The binder covered a stretch of the omega subunit of DNA-directed RNA polymerase, from a Chthoniobacterales bacterium, where an arginine-rich helix ran out into a loop. Positive charges, exposed backbone and a small hydrophobic patch lay close together there.

The target sequence: MNPMLLEKARETVGNDKILVNLVSRRVRQLNATSRPLVEVEPGMGFIDIALKEIGEGKLSARGRAADSAAAA

The starting antibody Fv: VH: EVQLVESGGGLVQPGGSLRLSCAASEFISDVDVMSWVRQAPGKGLEWVSVIQVGDIIKYADSVKGRFTISRDNSKNTLYLQMNSLRAEDTGVYYCARHSPSGIEYWGQGTLVTVSS VL: DIQMTQSPSSLSASVGDRVTITCQASQDIDTDLNWYQQKPGKAPKLLIFDATSLLTGVPSRFSASGSGTDFTFTISSLQPEDIATYYCHQVYSGPQTFGQGTRLEIK

Co-folded model of the target and the binder:
Amino acid sequence: MNPMLLEKARETVGNDKILVNLVSRRVRQLNATSRPLVEVEPGMGFIDIALKEIGEGKLSARGRAADSAAAA
Amino acid sequence: EVQLVESGGGLVQPGGSLRLSCAASEFISDVDVMSWVRQAPGKGLEWVSVIQVGDIIKYADSVKGRFTISRDNSKNTLYLQMNSLRAEDTGVYYCARHSPSGIEYWGQGTLVTVSS
Amino acid sequence: DIQMTQSPSSLSASVGDRVTITCQASQDIDTDLNWYQQKPGKAPKLLIFDATSLLTGVPSRFSASGSGTDFTFTISSLQPEDIATYYCHQVYSGPQTFGQGTRLEIK
Repeated sequence: MNPMLLEKARETVGNDKILVNLVSRRVRQLNATSRPLVEVEPGMGFIDIALKEIGEGKLSARGRAADSAAAA
Repeated sequence: EVQLVESGGGLVQPGGSLRLSCAASEFISDVDVMSWVRQAPGKGLEWVSVIQVGDIIKYADSVKGRFTISRDNSKNTLYLQMNSLRAEDTGVYYCARHSPSGIEYWGQGTLVTVSS
Repeated sequence: DIQMTQSPSSLSASVGDRVTITCQASQDIDTDLNWYQQKPGKAPKLLIFDATSLLTGVPSRFSASGSGTDFTFTISSLQPEDIATYYCHQVYSGPQTFGQGTRLEIK
């Protein structure tokens, strides 16, 4: 787990319980063949991809693509 | 825009092999999620295999150990190697590319017929 | 594996009718369900994702609802070009499974 991605995601969400739920749901979706919403670097696992998506404001509360107005 | 063209289908005897190819019009990368989905004549859709981000690969139980999915990103091509073919593998095989929403892009399909 | 059961298997309706197709999952899949249209001789086309969201360009007469295990797909006013087989598809976990399909015909 990349600590810089985690910290940015924590700042974006502001609540660790919400963050854990978002990451868990998004990791399940990624494993179930949802295409990532961010660029993925070699070696990134699903947790890091989800954290990057959260930190860049790409996810809605449901864990899918966010509306354009949902950027943090 | 996103166009997928399958090839390599044909008539083959039980126990035989075929290699399907799928040429993509747009760049394929390690973030892309691509599948093969098949459809027996007059029947419903059946997921066959997927290659995901990080080269994670999954197969339907009915083809596991017999089929191998792969991709060559430098050639923008997805492959399905089909070995030990059975009559129940007969159908149209679609190449598919996923979006964040679902399986949004489909090829025209290529017919595989496994018959004595 | 998650089983997806569609009802009915086939349906005949008149132009202008309201058409409803249901899909039941063998376990809770939240809203991770998509709907596809497949016209004869053609590849499937994604219409609805995340249980209720229309893909860009899909006519507004198409709609869908549901969460958990029970999902509904509706055409508010059937048009001749809507003749197709419709599939639900769970995207909750792999292997992602399709319903058996509902063939829709015009009377």

Every structure and binding outcome here was predicted by computation, and none was measured. Residues are numbered sequentially along each chain. Binder residues carry VH or VL, and the rest belong to the target. Each variant was built on, and compared with, the best design so far, called the template.

The first variant had tyrosine in place of VH Pro100, and the predicted verdict was an improved binder. Proline had rested against Arg35 and Leu37. Tyrosine kept Leu37, reached Arg26, Arg64 and Ala65, and hydrogen-bonded to the backbone of Gly63 and Ala65, while its own backbone bonded to Ser34. The larger ring and new hydrogen bonds probably outweighed the loss of a salt bridge between VL Asp32 and Arg64. This became the template.

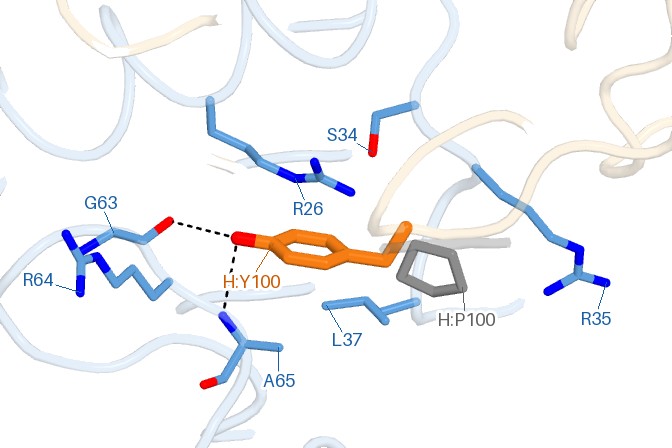
Tyrosine (new side chain, orange) in place of VH Pro100 (old, gray), with target residues including Arg26, Ser34 and Leu37 in blue. Throughout, dashed lines are the polar contacts of just the one model drawn; the text follows the consensus of the predictions, so the two can differ.

The form with threonine in place of VH Val31, proline in place of VH Lys58, lysine in place of VH Tyr100 and asparagine in place of VL Asp50 was predicted to grip far less tightly. It had no reliable docked structure. Losing the hydrogen bonds from VH Lys58 to Asn31 and the salt bridges from VL Asp50 to Arg25 and Arg64 could have hurt, as could bringing a lysine near arginines.

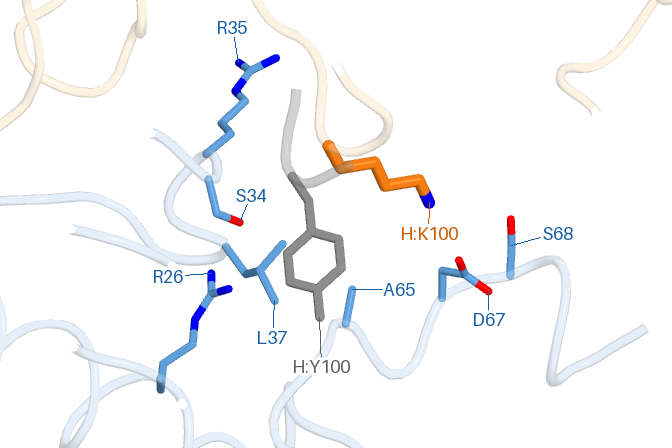
Lysine in place of VH Tyr100, near Arg26, Arg35 and Leu37.

What threonine in place of VH Val31, asparagine in place of VH Gln52, isoleucine in place of VH Tyr100 and asparagine in place of VL Asp50 did to predicted binding was reduce it sharply. The binder's position was again uncertain. Asparagine may have been too short for glutamine's bonds to the Leu30 and Asn31 backbone, and isoleucine lacked tyrosine's hydroxyl.

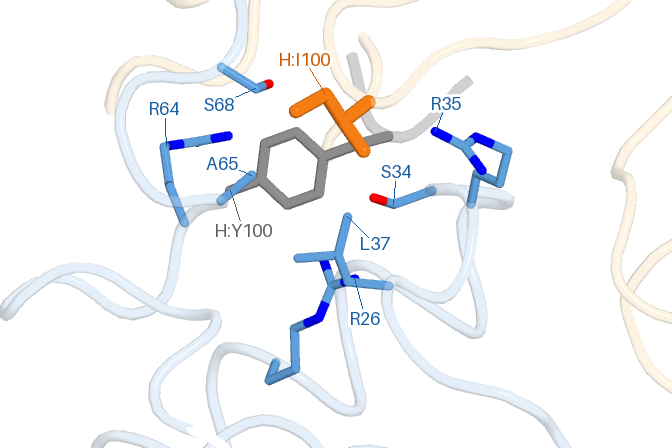
Isoleucine in place of VH Tyr100, near Arg26, Leu37 and Arg64.

Next came glutamate in place of VH Asp32, methionine in place of VH Val53, valine in place of VH Ile56 and valine in place of VH His98. The computed verdict was a badly impaired binder. No dependable complex emerged. The original residues had supplied a salt bridge to Arg35, packing around Phe46 and hydrogen bonds to Thr33, so even mild changes may have added up.

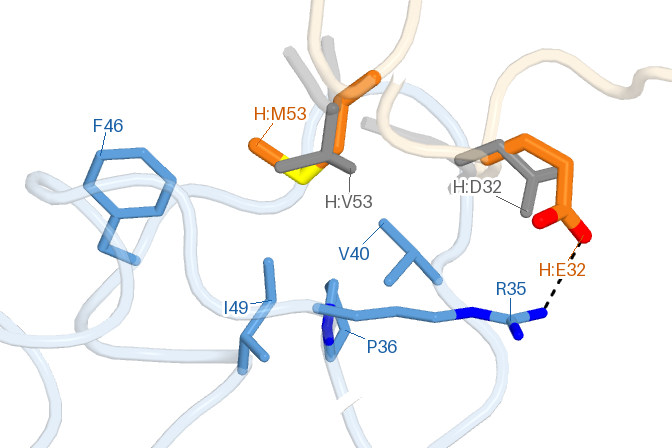
Methionine in place of VH Val53 and glutamate in place of VH Asp32, near Arg35, Val40 and Phe46.

With threonine in place of VH Val31, histidine in place of VH Ser99, lysine in place of VL Ser53 and phenylalanine in place of VL Tyr92, the modelled grip was much weaker. The docking was too uncertain to show why. The old residues had met Val40, Arg35, Arg64 and Arg28, respectively, and a lysine near Arg64 might have been repelled.

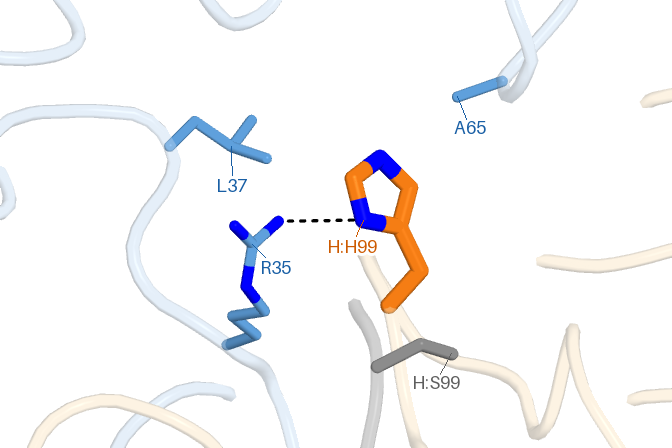
Histidine in place of VH Ser99, near Arg35, Leu37 and Ala65.

The predicted effect of leucine in place of VH Gln52, serine in place of VL Thr31 and isoleucine in place of VL Gln96 was to improve binding. Both glutamines had hydrogen-bonded to target backbone. Now leucine lay against Asn31 and Thr33, and isoleucine against Ala32, while serine gave up threonine's bond to Arg25. Nonpolar cover may have suited the small Ala32 and Thr33 side chains. All three substitutions entered the template.

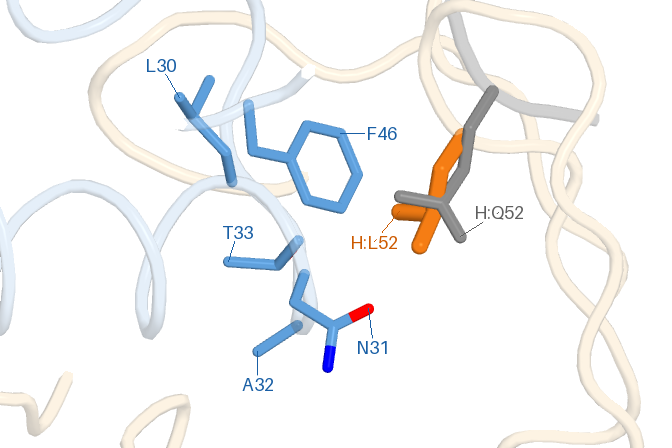
Leucine in place of VH Gln52, near Asn31, Thr33 and Phe46.

For tyrosine in place of VH Leu52, phenylalanine in place of VH Tyr100 and glutamine in place of VL Ser31, the prediction was a far poorer binder. The new tyrosine bonded to the Asn31 backbone and reached Phe46, and glutamine bonded to Arg62. Phenylalanine, however, lost the bonds to Gly63 and Ala65 and the packing on Arg26 and Arg64. The missing hydroxyl was one plausible cause, the added bulk at VH 52 another.

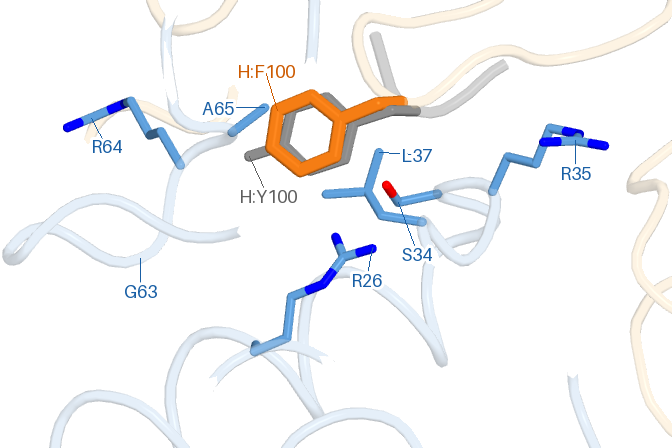
Phenylalanine in place of VH Tyr100, near Arg26, Leu37, Gly63 and Ala65.

The form carrying glutamine in place of VH Leu52, asparagine in place of VH Ser99 and leucine in place of VL Gly94 was expected to hold on more tightly. The restored glutamine bonded to the backbone of Asn31 and Ala32, and asparagine kept serine's backbone bond to Arg35. Leucine covered Ala32, which glycine had only grazed, and VL Ile96 shifted onto Thr33. These gains apparently offset hydrogen bonds lost by VH Lys58 and VH His98, and the variant became the template.

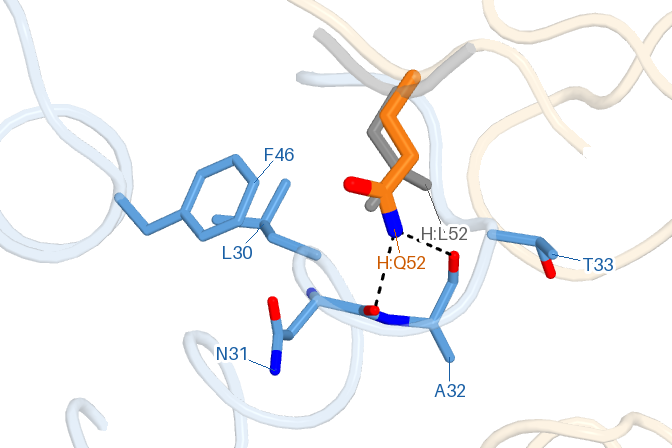
Glutamine in place of VH Leu52, near Asn31, Ala32 and Thr33.

Leucine in place of VH Tyr100, serine in place of VL Asp32 and serine in place of VL Tyr92 cut predicted binding severely. Leucine preserved the contacts with Ser34 and Leu37. The serines, though, stripped Arg28 of both a salt bridge and an aromatic neighbor, which seemed the likelier problem.

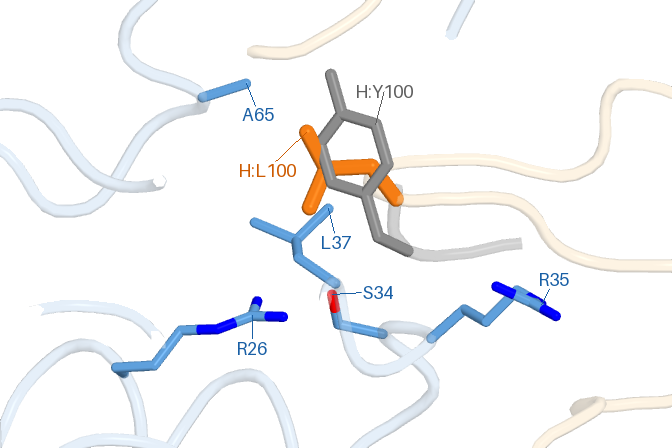
Leucine in place of VH Tyr100, near Ser34, Leu37 and Ala65.

Another variant combined glutamate in place of VH Tyr100, glycine in place of VH Ser101, aspartate in place of VL Ser31 and asparagine in place of VL Ile96. Its computed verdict was a greatly impaired binder. Aspartate gained salt bridges to Arg62 and Arg64, asparagine traded packing on Thr33 for a hydrogen bond, and VL Leu94 left Ala32. Glycine, like serine, made no lasting contact. The new polar bonds perhaps could not repay the lost nonpolar cover and a charge placed against Leu37.

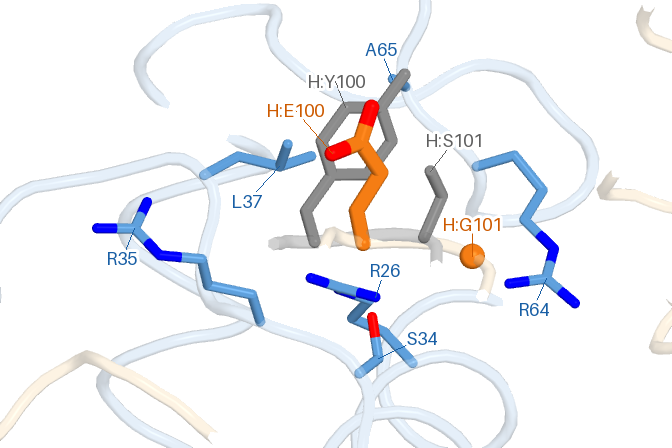
Glutamate in place of VH Tyr100 and glycine in place of VH Ser101, near Arg26, Ser34 and Leu37.

With valine in place of VH Asn99, valine in place of VH Tyr100 and tryptophan in place of VL Leu54, the binder was predicted to grip less tightly. The backbone bonds to Arg35 and Ser34 gave way to glancing contacts, and tryptophan merely brushed Ala70. Adjacent valines, which branch close to the backbone, may have bent the binder's loop out of position.

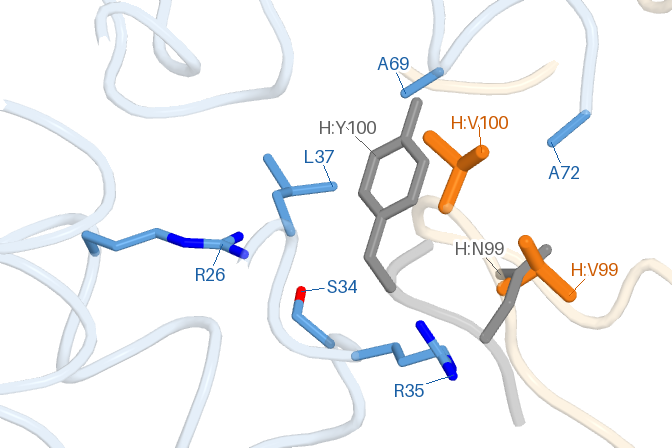
Valines in place of VH Tyr100 and VH Asn99, near Ser34, Arg35 and Leu37.

What histidine in place of VH Asp32, isoleucine in place of VH Val53, methionine in place of VL Leu54 and methionine in place of VL Ile96 did to expected binding was reduce it greatly. No trustworthy arrangement was found. Histidine removed the negative partner of Arg35, and isoleucine might have crowded the spot where valine met Pro36, Val40 and Phe46.

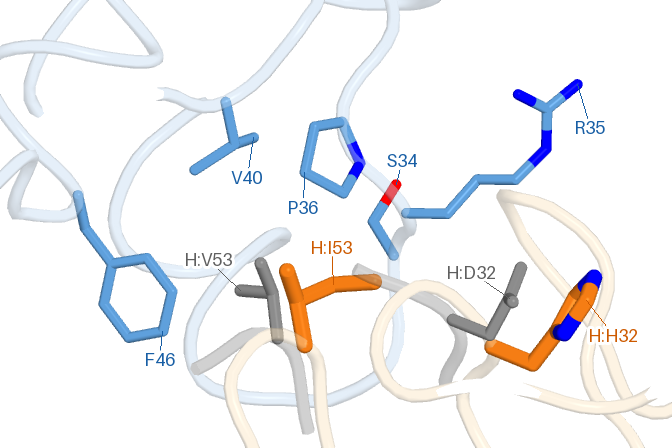
Isoleucine in place of VH Val53 and histidine in place of VH Asp32, near Arg35, Pro36 and Phe46.

For glutamine in place of VL Ser31 alone, the predicted verdict was a roughly equivalent binder. Serine had no stable contact, whereas glutamine bonded to Arg62, and VL Asp30 and VL Asp32 gained salt bridges to Arg64. Such bonds may be worth little if they compete with water. The template kept serine.

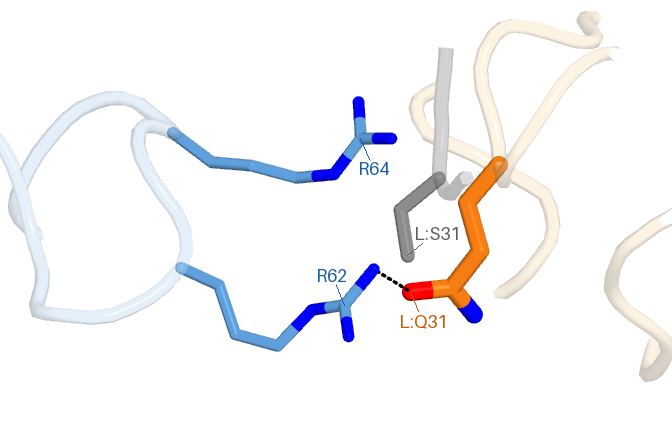
Glutamine in place of VL Ser31, near Arg62 and Arg64.

The form with aspartate in place of VH Ser29, threonine in place of VH Ile57, glutamine in place of VL Leu55 and threonine in place of VL Val91 had a tighter modelled grip. The first three positions stayed clear of the target, and VL Thr91 skimmed Ala32 and Thr33 as valine had. VH Tyr100 gained a hydrogen bond to Gln29, but the contacts otherwise left the result unexplained. All four substitutions were carried forward.

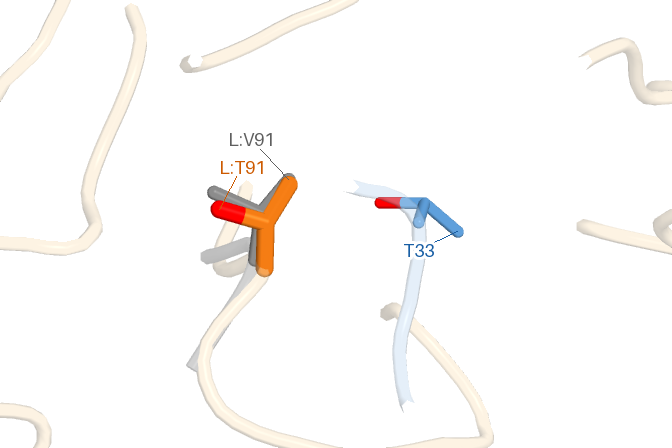
Threonine in place of VL Val91, near Thr33.

The computed effect of methionine in place of VL Thr91 was to reduce binding. Methionine pressed on Thr33, and VH His98 regained a hydrogen bond there, but VH Tyr100 lost Arg26 and Gln29. The longer side chain probably displaced contacts worth more than those it added. Threonine stayed.

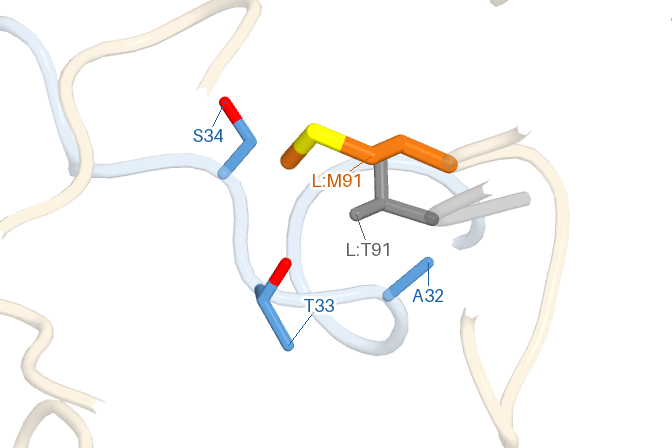
Methionine in place of VL Thr91, near Ala32, Thr33 and Ser34.

Isoleucine in place of VH Val31, asparagine in place of VH Tyr100, serine in place of VL Thr91 and proline in place of VL Leu94 gave a predicted verdict of an impaired binder. Isoleucine extended the packing from Val40 to Arg35 and Pro36, proline still covered Ala32, and serine touched only lightly. Asparagine kept Ser34 and Leu37 but lost Arg26 and Gln29, echoing the previous variant and suggesting that tyrosine's reach mattered.

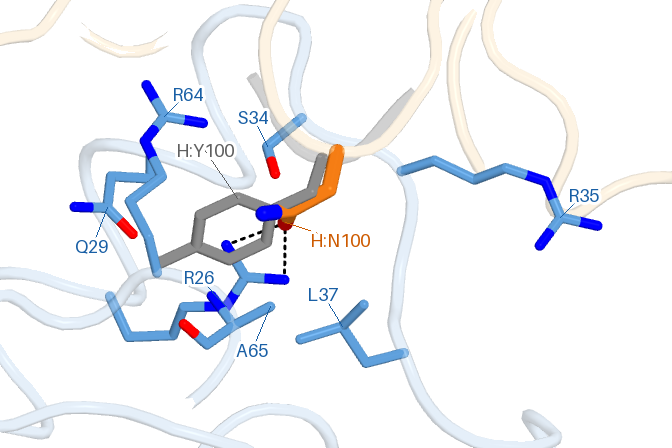
Asparagine in place of VH Tyr100, near Arg26, Gln29, Ser34 and Leu37.

The best design overall was the template that introduced VL Thr91, predicted with a confident interface to bind far better than the start. It differed from the start at VH Asp29, Thr57, Asn99 and Tyr100, and at VL Ser31, Gln55, Thr91, Leu94 and Ile96.

Its sequence: VH: EVQLVESGGGLVQPGGSLRLSCAASEFIDDVDVMSWVRQAPGKGLEWVSVIQVGDITKYADSVKGRFTISRDNSKNTLYLQMNSLRAEDTGVYYCARHNYSGIEYWGQGTLVTVSS VL: DIQMTQSPSSLSASVGDRVTITCQASQDIDSDLNWYQQKPGKAPKLLIFDATSLQTGVPSRFSASGSGTDFTFTISSLQPEDIATYYCHQTYSLPITFGQGTRLEIK

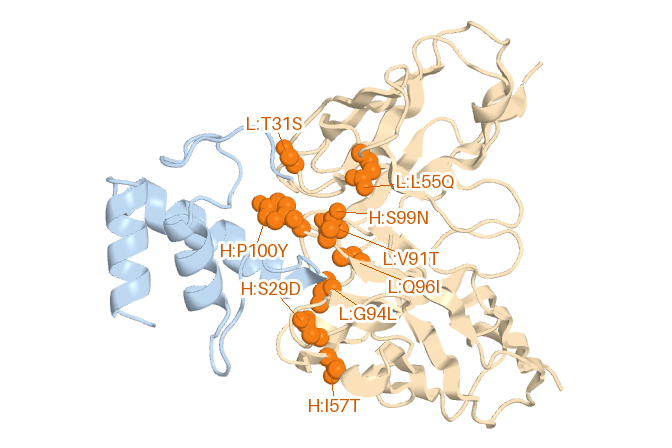
The final complex, with the target pale blue, the binder pale orange and side chains that differ from the start as orange spheres.

The predictions favored tyrosine at VH 100, lying across Arg26 and Leu37 and bonding to Gln29, with the backbone of VH 99 and 100 bonded to Arg35 and Ser34. They favored aspartates at VH 32 for Arg35 and at VL 30 and 32 for Arg28, with VL Tyr92 alongside. Around Ala32 and Thr33, the preferred designs had nonpolar side chains at VL 94 and 96, and glutamine or leucine at VH 52. Valines at VH 31 and 53 covered the patch of Pro36, Val40 and Phe46.

The predictions argued against a long side chain at VL 91, and offered no reward for extra bonds to Arg62 and Arg64. Variants that replaced VH Tyr100 or removed an aspartate paired with an arginine always fared worse, although each also carried other substitutions that may share the blame.